# Reading a Binder Interface on a Cysteine Methyltransferase, Swap by Swap

The target is a cysteine methyltransferase from Flavobacteriales, possibly one domain of it: MIIPIVQTKSEIANSIKKDLILEVELNGKMKFDQILDIINQKMGICYRLLNANVEYIDGNNFGSFQLRIYATHEESQQVEFFLNKNKLLNTTVEYTCRKYS

The starting design is a small protein binder: VKFSRSARAALAALSKKMRRLLRALAADPNYEVEVEEYTAEVGGRRVPAIRINIQLLKEEGHQ

Modelled complex:
């Protein structure tokens, strides 16, 4: 009997993941589900979909969506690079305090 | 949450991946999912269109 043991020896002190809010605007070329799949499956980034307003008009996919991603700074830059390379307008914001003095 | 009859018809026009995503989110009580068919106007032409709205309602237990 082989019991799978979690032997995570790679605790990387500088690879701290943070919650980031990513907003993306669709451009008709890449599909909403395709983008989500790439972020999670190819980049290995965990996300939670916060909202989406997506329209499918005449074979084209438009609208916008927001994700909360759980990512390191480096992973966040990789996501930004991917989105920019595909000409998808995007904004990433780190969660800040709700209240200001 | 169940999709309406018209929403189910609109779902059939979507890709298999998209249908699976929407059904999974609609089964999740923390999400509200709306799928509507409507007529859009593109360059003076009227074309069939599908509008999808997804909203996370509540994240309990998540800080």
């Amino acid at each position: 009997m082989i019991i799978p043991i979690v032997q995570t020896k790679s605790e990387i002190a500088n690879s701290i993941k943070k919650d980031l809010i990513l907003e993306v605007e669709l451009n008709g070329k890449m599909k909403f589900d395709q983008i989500l799949d790439i972020i999670n499956q190819k980049m290995g980034i965990c996300y939670r979909l916060l909202n989406a307003n997506v329209e499918y008009i005449d074979g084209n996919n438009f609208g916008s969506f927001q994700l909360r991603i759980y990512a390191t700074h480096e992973e966040s830059q990789q996501v930004e690079f991917f989105l920019n390379k595909n000409k998808l307008l995007n904004t990433t914001v780190e969660y800040t305090c709700r209240k200001y003095s | 949450v169940k999709f309406s009859r018209s929403a189910r018809a609109a779902l059939a026009a979507l890709s298999k991946k998209m249908r699976r995503l929407l059904r999974a989110l609609a089964a999740d009580p923390n999400y509200e999912v709306e799928v509507e068919e409507y007529t859009a106007e593109v360059g003076g032409r009227r074309v069939p269109a599908i509008r999808i709205n997804i909203q996370l309602l509540k994240e309990e237990g998540h800080q």

Structures and outcomes alike are computed by a structural model; they are likely, but no experiment has verified them.

## Trial 1: S15E, K17A, L25F

The starting design serves as the first working design. What happens when it takes S15E in a loop, together with K17A and L25F in helix 2?

The modelled interface stays about level, so the working design is kept as it was. In that design, S15 only grazes the target's D33, K17 forms a salt bridge with the target's D37, and L25 has slight contact with the target's L49. After the swaps, E15 forms a salt bridge with the target's K31 and a hydrogen bond with its Y56, while F25 rests against L49. A17, however, has no charge to offer D37. The new contacts may simply offset the lost salt bridge, though the three swaps cannot be judged separately.

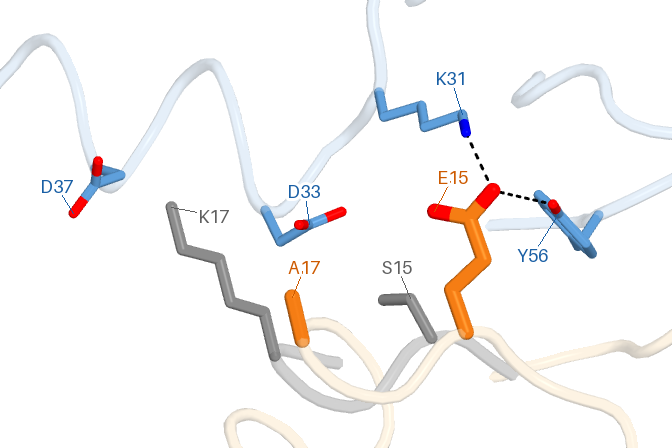
S15E and K17A in close-up, with the old side chains gray, the new ones orange, and the target's K31, D33, D37 and Y56 blue. Dashes in these pictures mark polar contacts in a single prediction; only those that persist from model to model count as bonds in the text.

## Trial 2: M18I, I54T

Helix 2 and strand 2 both press side chains against the target. Can the working design take M18I in the helix and I54T in the strand?

Predicted affinity decreases, and neither swap is kept. I18 touches the target's F32 and D33 just as M18 did. At position 54, the backbone hydrogen bond with the target's A52 survives, and the threonine side chain adds another to the backbone of A52. What disappears is isoleucine's contact with the target's L49 and the side chain of A52. The binder's Y31 also loses its packing against L49. Threonine is smaller and more polar than isoleucine, which probably suits this greasy patch less well.

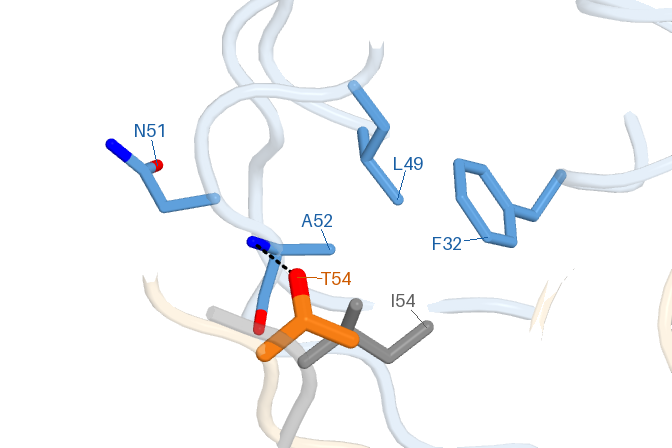
I54T in close-up, beside the target's F32, L49, N51 and A52.

## Trial 3: L21F, A49G, I54N

Now the working design is offered L21F in helix 2, with A49G and I54N in strand 2. How does it cope with all three?

The modelled interface deteriorates badly, and the working design does not change. Before the swaps, L21 lightly touches the target's F32 and L36, A49 sits against the target's I57, and I54 covers L49 and A52 while its backbone pairs with A52. Afterwards, the model cannot place any of the three new residues reliably, so their contacts cannot be compared one by one. Asparagine's polar side chain is a plausible problem where I54 met greasy neighbors, but the other two swaps may share the blame.

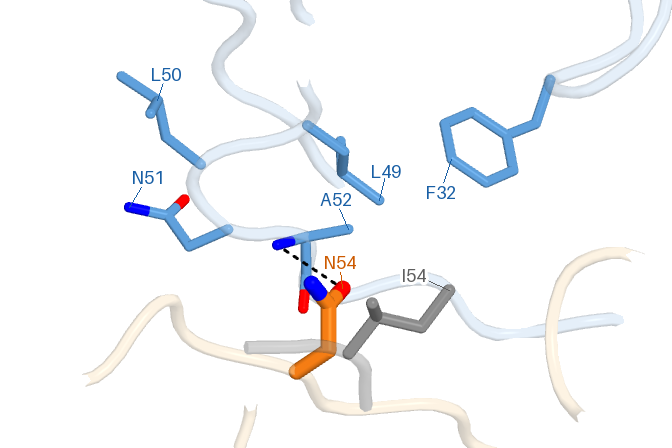
I54N in close-up, with the target's F32, L49, L50, N51 and A52.

## Trial 4: I52V, N53E, L56P

All three of these swaps fall in strand 2, which pairs with a strand of the target. What do I52V, N53E and L56P do to the working design?

Predicted affinity decreases by a large step, and the swaps are dropped. V52 keeps the backbone hydrogen bond with the target's V54 and gains contact with its Y56. E53 touches the target's A52 and N53 as lightly as N53 of the binder did. The visible damage is at position 56: L56 lies against the target's R48 and L50 and pairs with L50 through its backbone, whereas P56 loses that pairing and only brushes L50 and N51. Proline lacks the backbone N–H that strands use for pairing, a likely contributor here. The binder's E59 also loses its salt bridge with the target's R68.

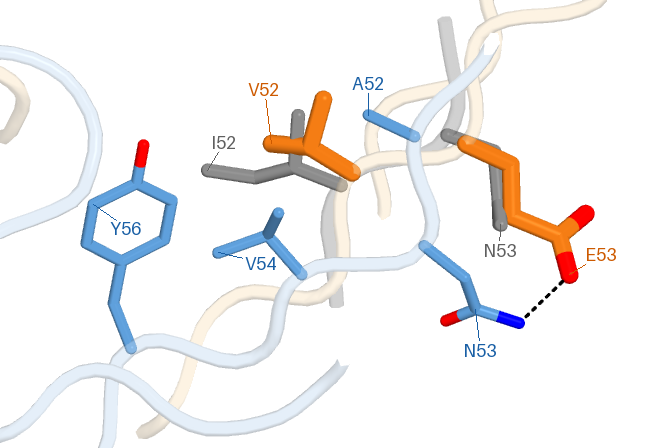
I52V and N53E in close-up, with the target's A52, N53, V54 and Y56.

## Trial 5: S15P, I50V

Here S15P changes the loop before helix 2, and I50V trims a side chain in strand 2. Does the working design gain or lose by them?

The modelled interface improves, and both swaps are carried forward into a new working design. S15 only grazed the target's D33, but P15 settles against the target's Y56. V50 keeps the same backbone hydrogen bond with Y56 that I50 had. Elsewhere, the binder's L21 gains contact with D33 and its I52 with V54, while M18 loses D33 and R51 loses E55. The nonpolar face of proline may suit the aromatic ring of Y56, though I50V arrives at the same time and its share is unknown.

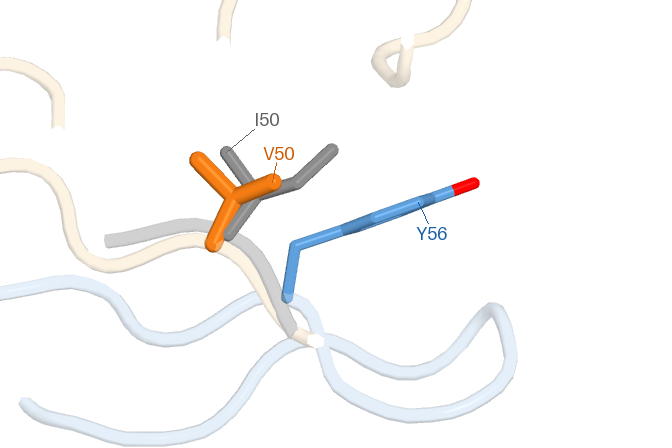
I50V in close-up, next to the target's Y56.

## Trial 6: K17R, Y31W

What if the working design keeps its positive charge at position 17 but in a different form, K17R, and enlarges an aromatic residue in strand 1, Y31W?

The modelled interface deteriorates sharply, and neither swap stays. R17 preserves the salt bridge with the target's D37 and even lies closer along it. Y31 had both rested on the target's L49 and hydrogen-bonded to its backbone; W31 covers R48 and L49 but loses the hydrogen bond. Tryptophan lacks tyrosine's hydroxyl, so that lost bond is a reasonable suspect. New contacts from the binder's R51 to E55 and E60 to R48 do not rescue the prediction.

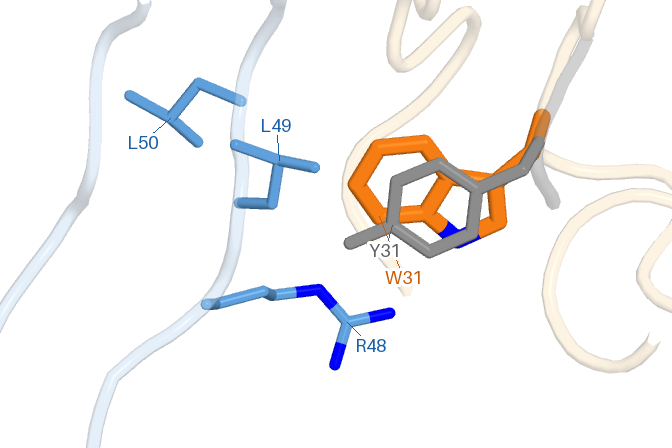
Y31W in close-up, with the target's R48, L49 and L50.

## Trial 7: P15Y, V50P

The two positions changed in trial 5 come up again, this time as P15Y in the loop and V50P in strand 2. Where does that leave the working design?

Predicted affinity decreases, so P15 and V50 remain. The local contacts look richer, not poorer: Y15 reaches the target's K31, D33 and Y56 and hydrogen-bonds to D33, while P50 keeps the backbone bond with Y56 and adds side-chain contact. The losses lie elsewhere. The binder's L21 leaves D33, its Y38 gives up a hydrogen bond to E55, and its A40 leaves I57. These losses may outweigh the local gains, but the contacts do not show which swap causes them.

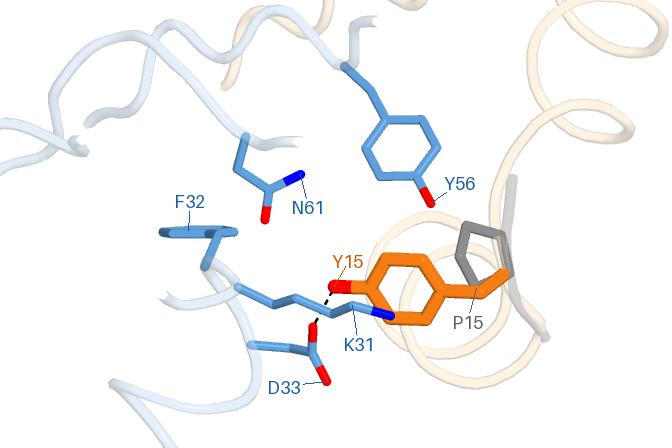
P15Y in close-up, with the target's K31, F32, D33, Y56 and N61.

## Trial 8: E59R, H62F

Near the end of the binder, the working design is given E59R and H62F, both in a loop. Does reversing a charge here matter?

The prediction hardly moves, and the working design is retained. E59 had formed a salt bridge with the target's R68; R59, carrying the same charge as R68, only skims N51. H62 had no steady contact, while F62 lies against the target's D19 and R68. The new phenylalanine contact may compensate for the lost salt bridge, but the pair cannot be split.

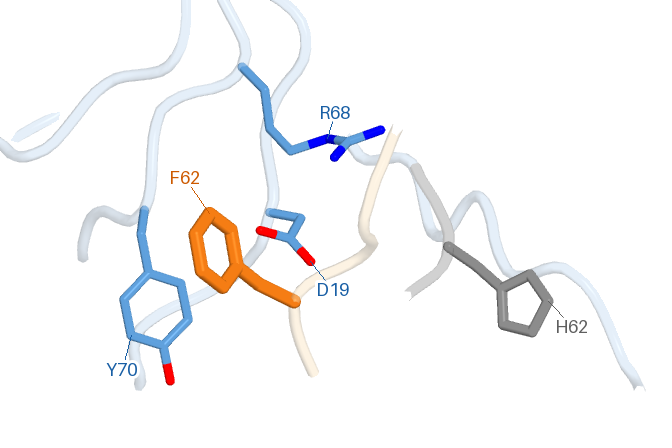
H62F in close-up, with the old binder laid onto the new pose and the target's D19, R68 and Y70 shown.

## Trial 9: Y31W, I54T

Two swaps seen earlier in separate company now meet: Y31W in strand 1 and I54T in strand 2. How does the working design respond to the pair?

The modelled interface deteriorates by a wide margin, and the pair is rejected. W31 touches the target's L49 and L50 but again lacks the hydrogen bond to the backbone of L49. T54 keeps its backbone pairing with A52 and adds a side-chain bond there, yet gives up isoleucine's contacts with F32, L49 and A52. The binder's L21 also leaves F32 and D33. A salt bridge gained between the binder's R51 and the target's E55 does not make up for this. Losing greasy contact at 54 and a hydrogen bond at 31 probably both hurt, in unknown proportion.

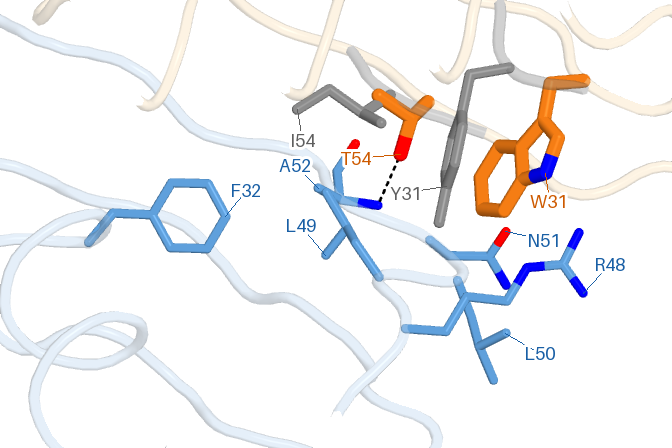
Y31W and I54T in close-up, with the target's F32, R48, L49, L50, N51 and A52.

## Trial 10: K17S, E37R, Y38F

K17S removes a charge from helix 2, while E37R and Y38F alter neighbors in strand 1. What does the working design make of the three?

Predicted affinity increases, and all three swaps join the working design. S17 trades the salt bridge with the target's D37 for a hydrogen bond to D33. Position 37 has no steady contact with the target before or after. Y38 had hydrogen-bonded to the target's E55; F38 instead lies against E55 and I57. The binder's R51 now also forms a salt bridge with E55. Phenylalanine's greasy ring may suit I57, but no trial isolates it from the other two swaps.

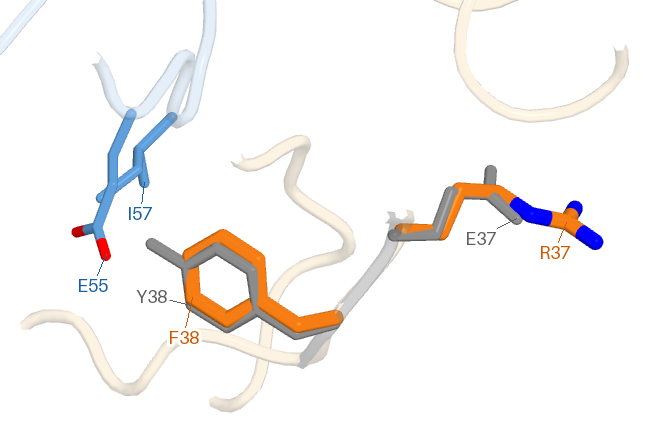
E37R and Y38F in close-up, with the target's E55 and I57.

## Trial 11: A27S, Q55L

Do A27S in helix 2 and Q55L in strand 2 shift the working design, one adding polarity and the other removing it?

There is no real change in predicted affinity, and the working design stands. Position 27 has no steady contact with the target either way. L55 grazes the target's L50 and N51 exactly as lightly as Q55 did. With so little contact at stake, a level result is unsurprising.

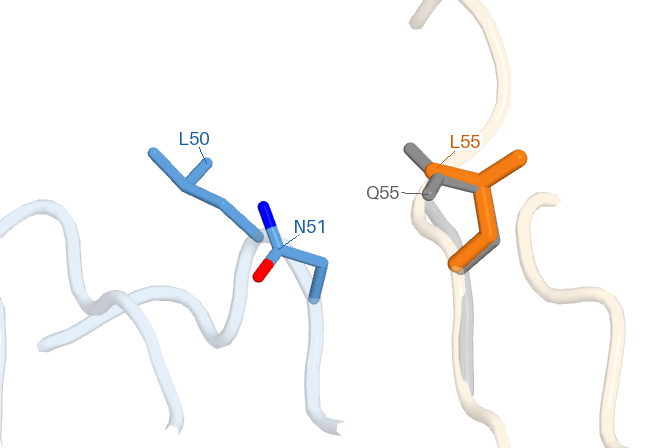
Q55L in close-up, with the target's L50 and N51.

## Trial 12: V47I, I54L, L56Q

Strand 2 takes three swaps at once: V47I, I54L and L56Q. Two are conservative, one introduces polarity. Does the working design tolerate them?

The modelled interface deteriorates, and none is kept. I47 gains contact with the target's D58, where V47 only grazed I57. L54 still meets L49 and A52 and keeps its backbone pairing, but exchanges F32 for N51. Q56 retains both L56's contacts with R48 and L50 and its backbone bond. Beyond the swapped positions, the binder's L21 leaves F32 and E59 loses its salt bridge with R68. Reduced contact with F32 may contribute, though the contacts do not settle which swap matters.

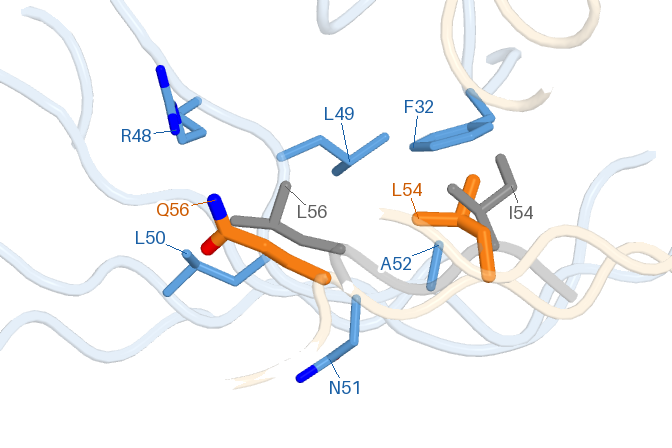
I54L and L56Q in close-up, with the target's F32, R48, L49, L50, N51 and A52.

## Trial 13: L14A, N53S, L56F

What follows when the working design takes L14A in the loop, plus N53S and L56F in strand 2?

Predicted affinity decreases, and the swaps are discarded. L14 rests against the target's Y56; A14 has no steady contact at all. S53 grazes the same two target residues, A52 and N53, as before. F56 keeps the leucine's contacts with R48 and L50 and its backbone pairing. The binder's I52 also loses its side-chain contact with V54. Alanine is probably too small to replace leucine's greasy contact, although L56F cannot be cleared.

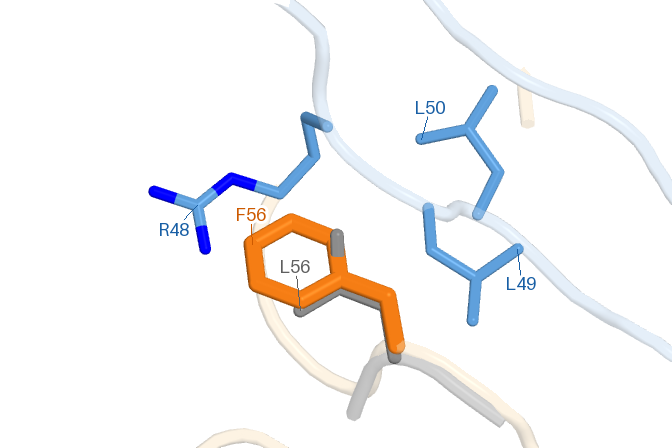
L56F in close-up, with the target's R48, L49 and L50.

## Trial 14: A13L, L25Y

Can larger side chains help the helices? The working design tries A13L in helix 1 and L25Y in helix 2.

The modelled interface neither improves nor deteriorates noticeably, so the swaps are left out. L13 grazes the target's Y56 no more firmly than A13 did. Y25 now rests on L49, which L25 merely brushed. The binder's M18 also gains D33, and its Q55 hydrogen-bonds to the backbone of L50. The contacts do not explain why these additions bring no benefit.

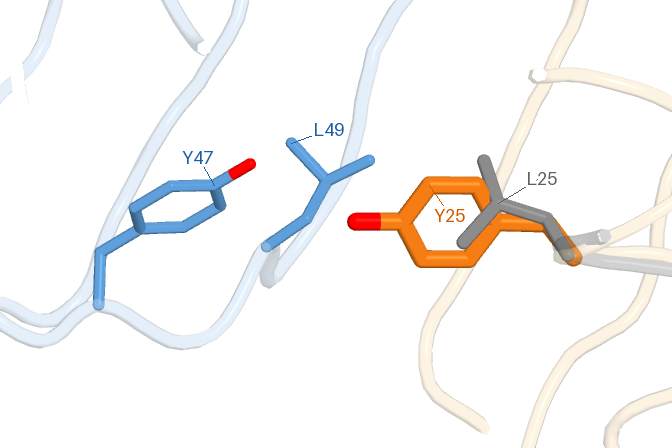
L25Y in close-up, with the target's Y47 and L49.

## Trial 15: R51K, Q55I

In strand 2, R51K keeps the charge while changing its carrier, and Q55I replaces a polar side chain with a greasy one. Is the working design sensitive to either?

Predicted affinity stays about the same, and the working design is unchanged. R51 packs against the target's E55 and forms a salt bridge with it, whereas K51 only skims V54 and E55. I55 touches L50 and N51 as faintly as Q55 did. Lysine's positive charge may still be welcome near E55, even without a defined salt bridge.

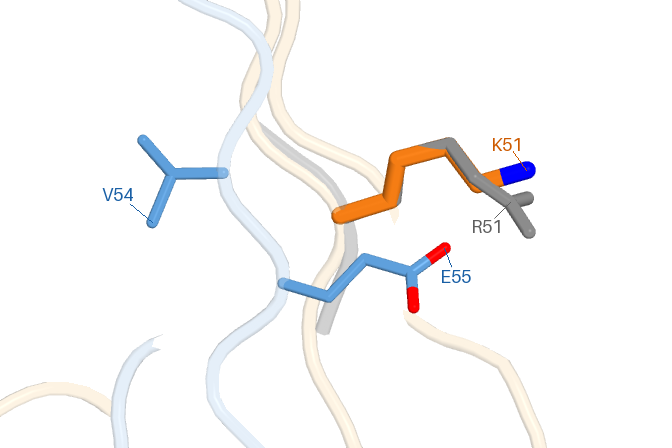
R51K in close-up, with the target's V54 and E55.

## Trial 16: L14R, P15E, R45Y

Finally, L14R and P15E put opposite charges side by side in the loop, while R45Y removes one from strand 2. How does the working design fare?

The modelled interface deteriorates severely, and the swaps are refused. L14 and P15 had both rested on the target's Y56. R14 still touches Y56, along with K31 and G59, and hydrogen-bonds to the backbone of G59, but its positive charge sits close to that of K31. E15 has no steady contact, and position 45 has none before or after. Repulsion between R14 and K31 is a likely cost, with the loss of P15's contact perhaps adding to it.

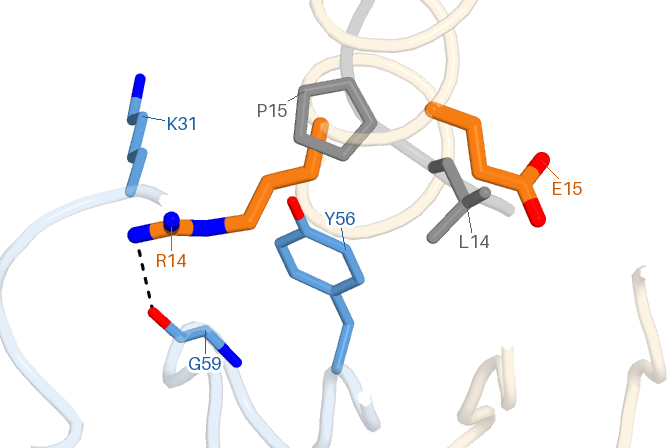
L14R and P15E in close-up, with the target's K31, Y56 and G59.

The best design overall is therefore the one reached in trial 10, carrying S15P, K17S, E37R, Y38F and I50V. Compared with the start, its modelled interface is far better: VKFSRSARAALAALPKSMRRLLRALAADPNYEVEVERFTAEVGGRRVPAVRINIQLLKEEGHQ

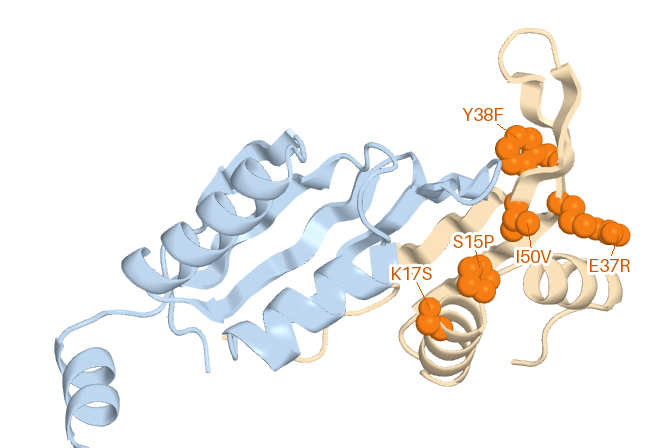
The whole final complex, with the target pale blue, the binder pale orange, and the side chains that differ from the start as orange spheres.

## What this target wants from a binder

The predictions favor a strand that pairs with the target's own. Binder positions 50, 52, 54 and 56 bond through their backbones to the target's Y56, V54, A52 and L50. Proline at 56 loses its pairing and is best avoided; at 50 it keeps the bond, yet still appears in a weaker combination.

Position 54 favors isoleucine, whose greasy side chain meets F32, L49 and A52. Threonine, asparagine and leucine all arrive in losing sets. Leucine is also the safest choice at 56, though glutamine and phenylalanine keep its contacts and were never tested alone.

Position 31 favors tyrosine, which both covers L49 and hydrogen-bonds to its backbone; both trials with tryptophan fare much worse. Around Y56, the predictions favor leucine at 14 and proline at 15, and advise against a positive charge at 14, near K31. Phenylalanine at 38 and serine at 17 belong to an improving set, so their separate merits remain open.

Other positions look forgiving. A positive residue at 51 suits E55, but its salt bridge seems dispensable, and swaps at 13, 25, 27 and 55 change little. Effort is better spent on protecting the paired strand, its greasy side chains and Y31.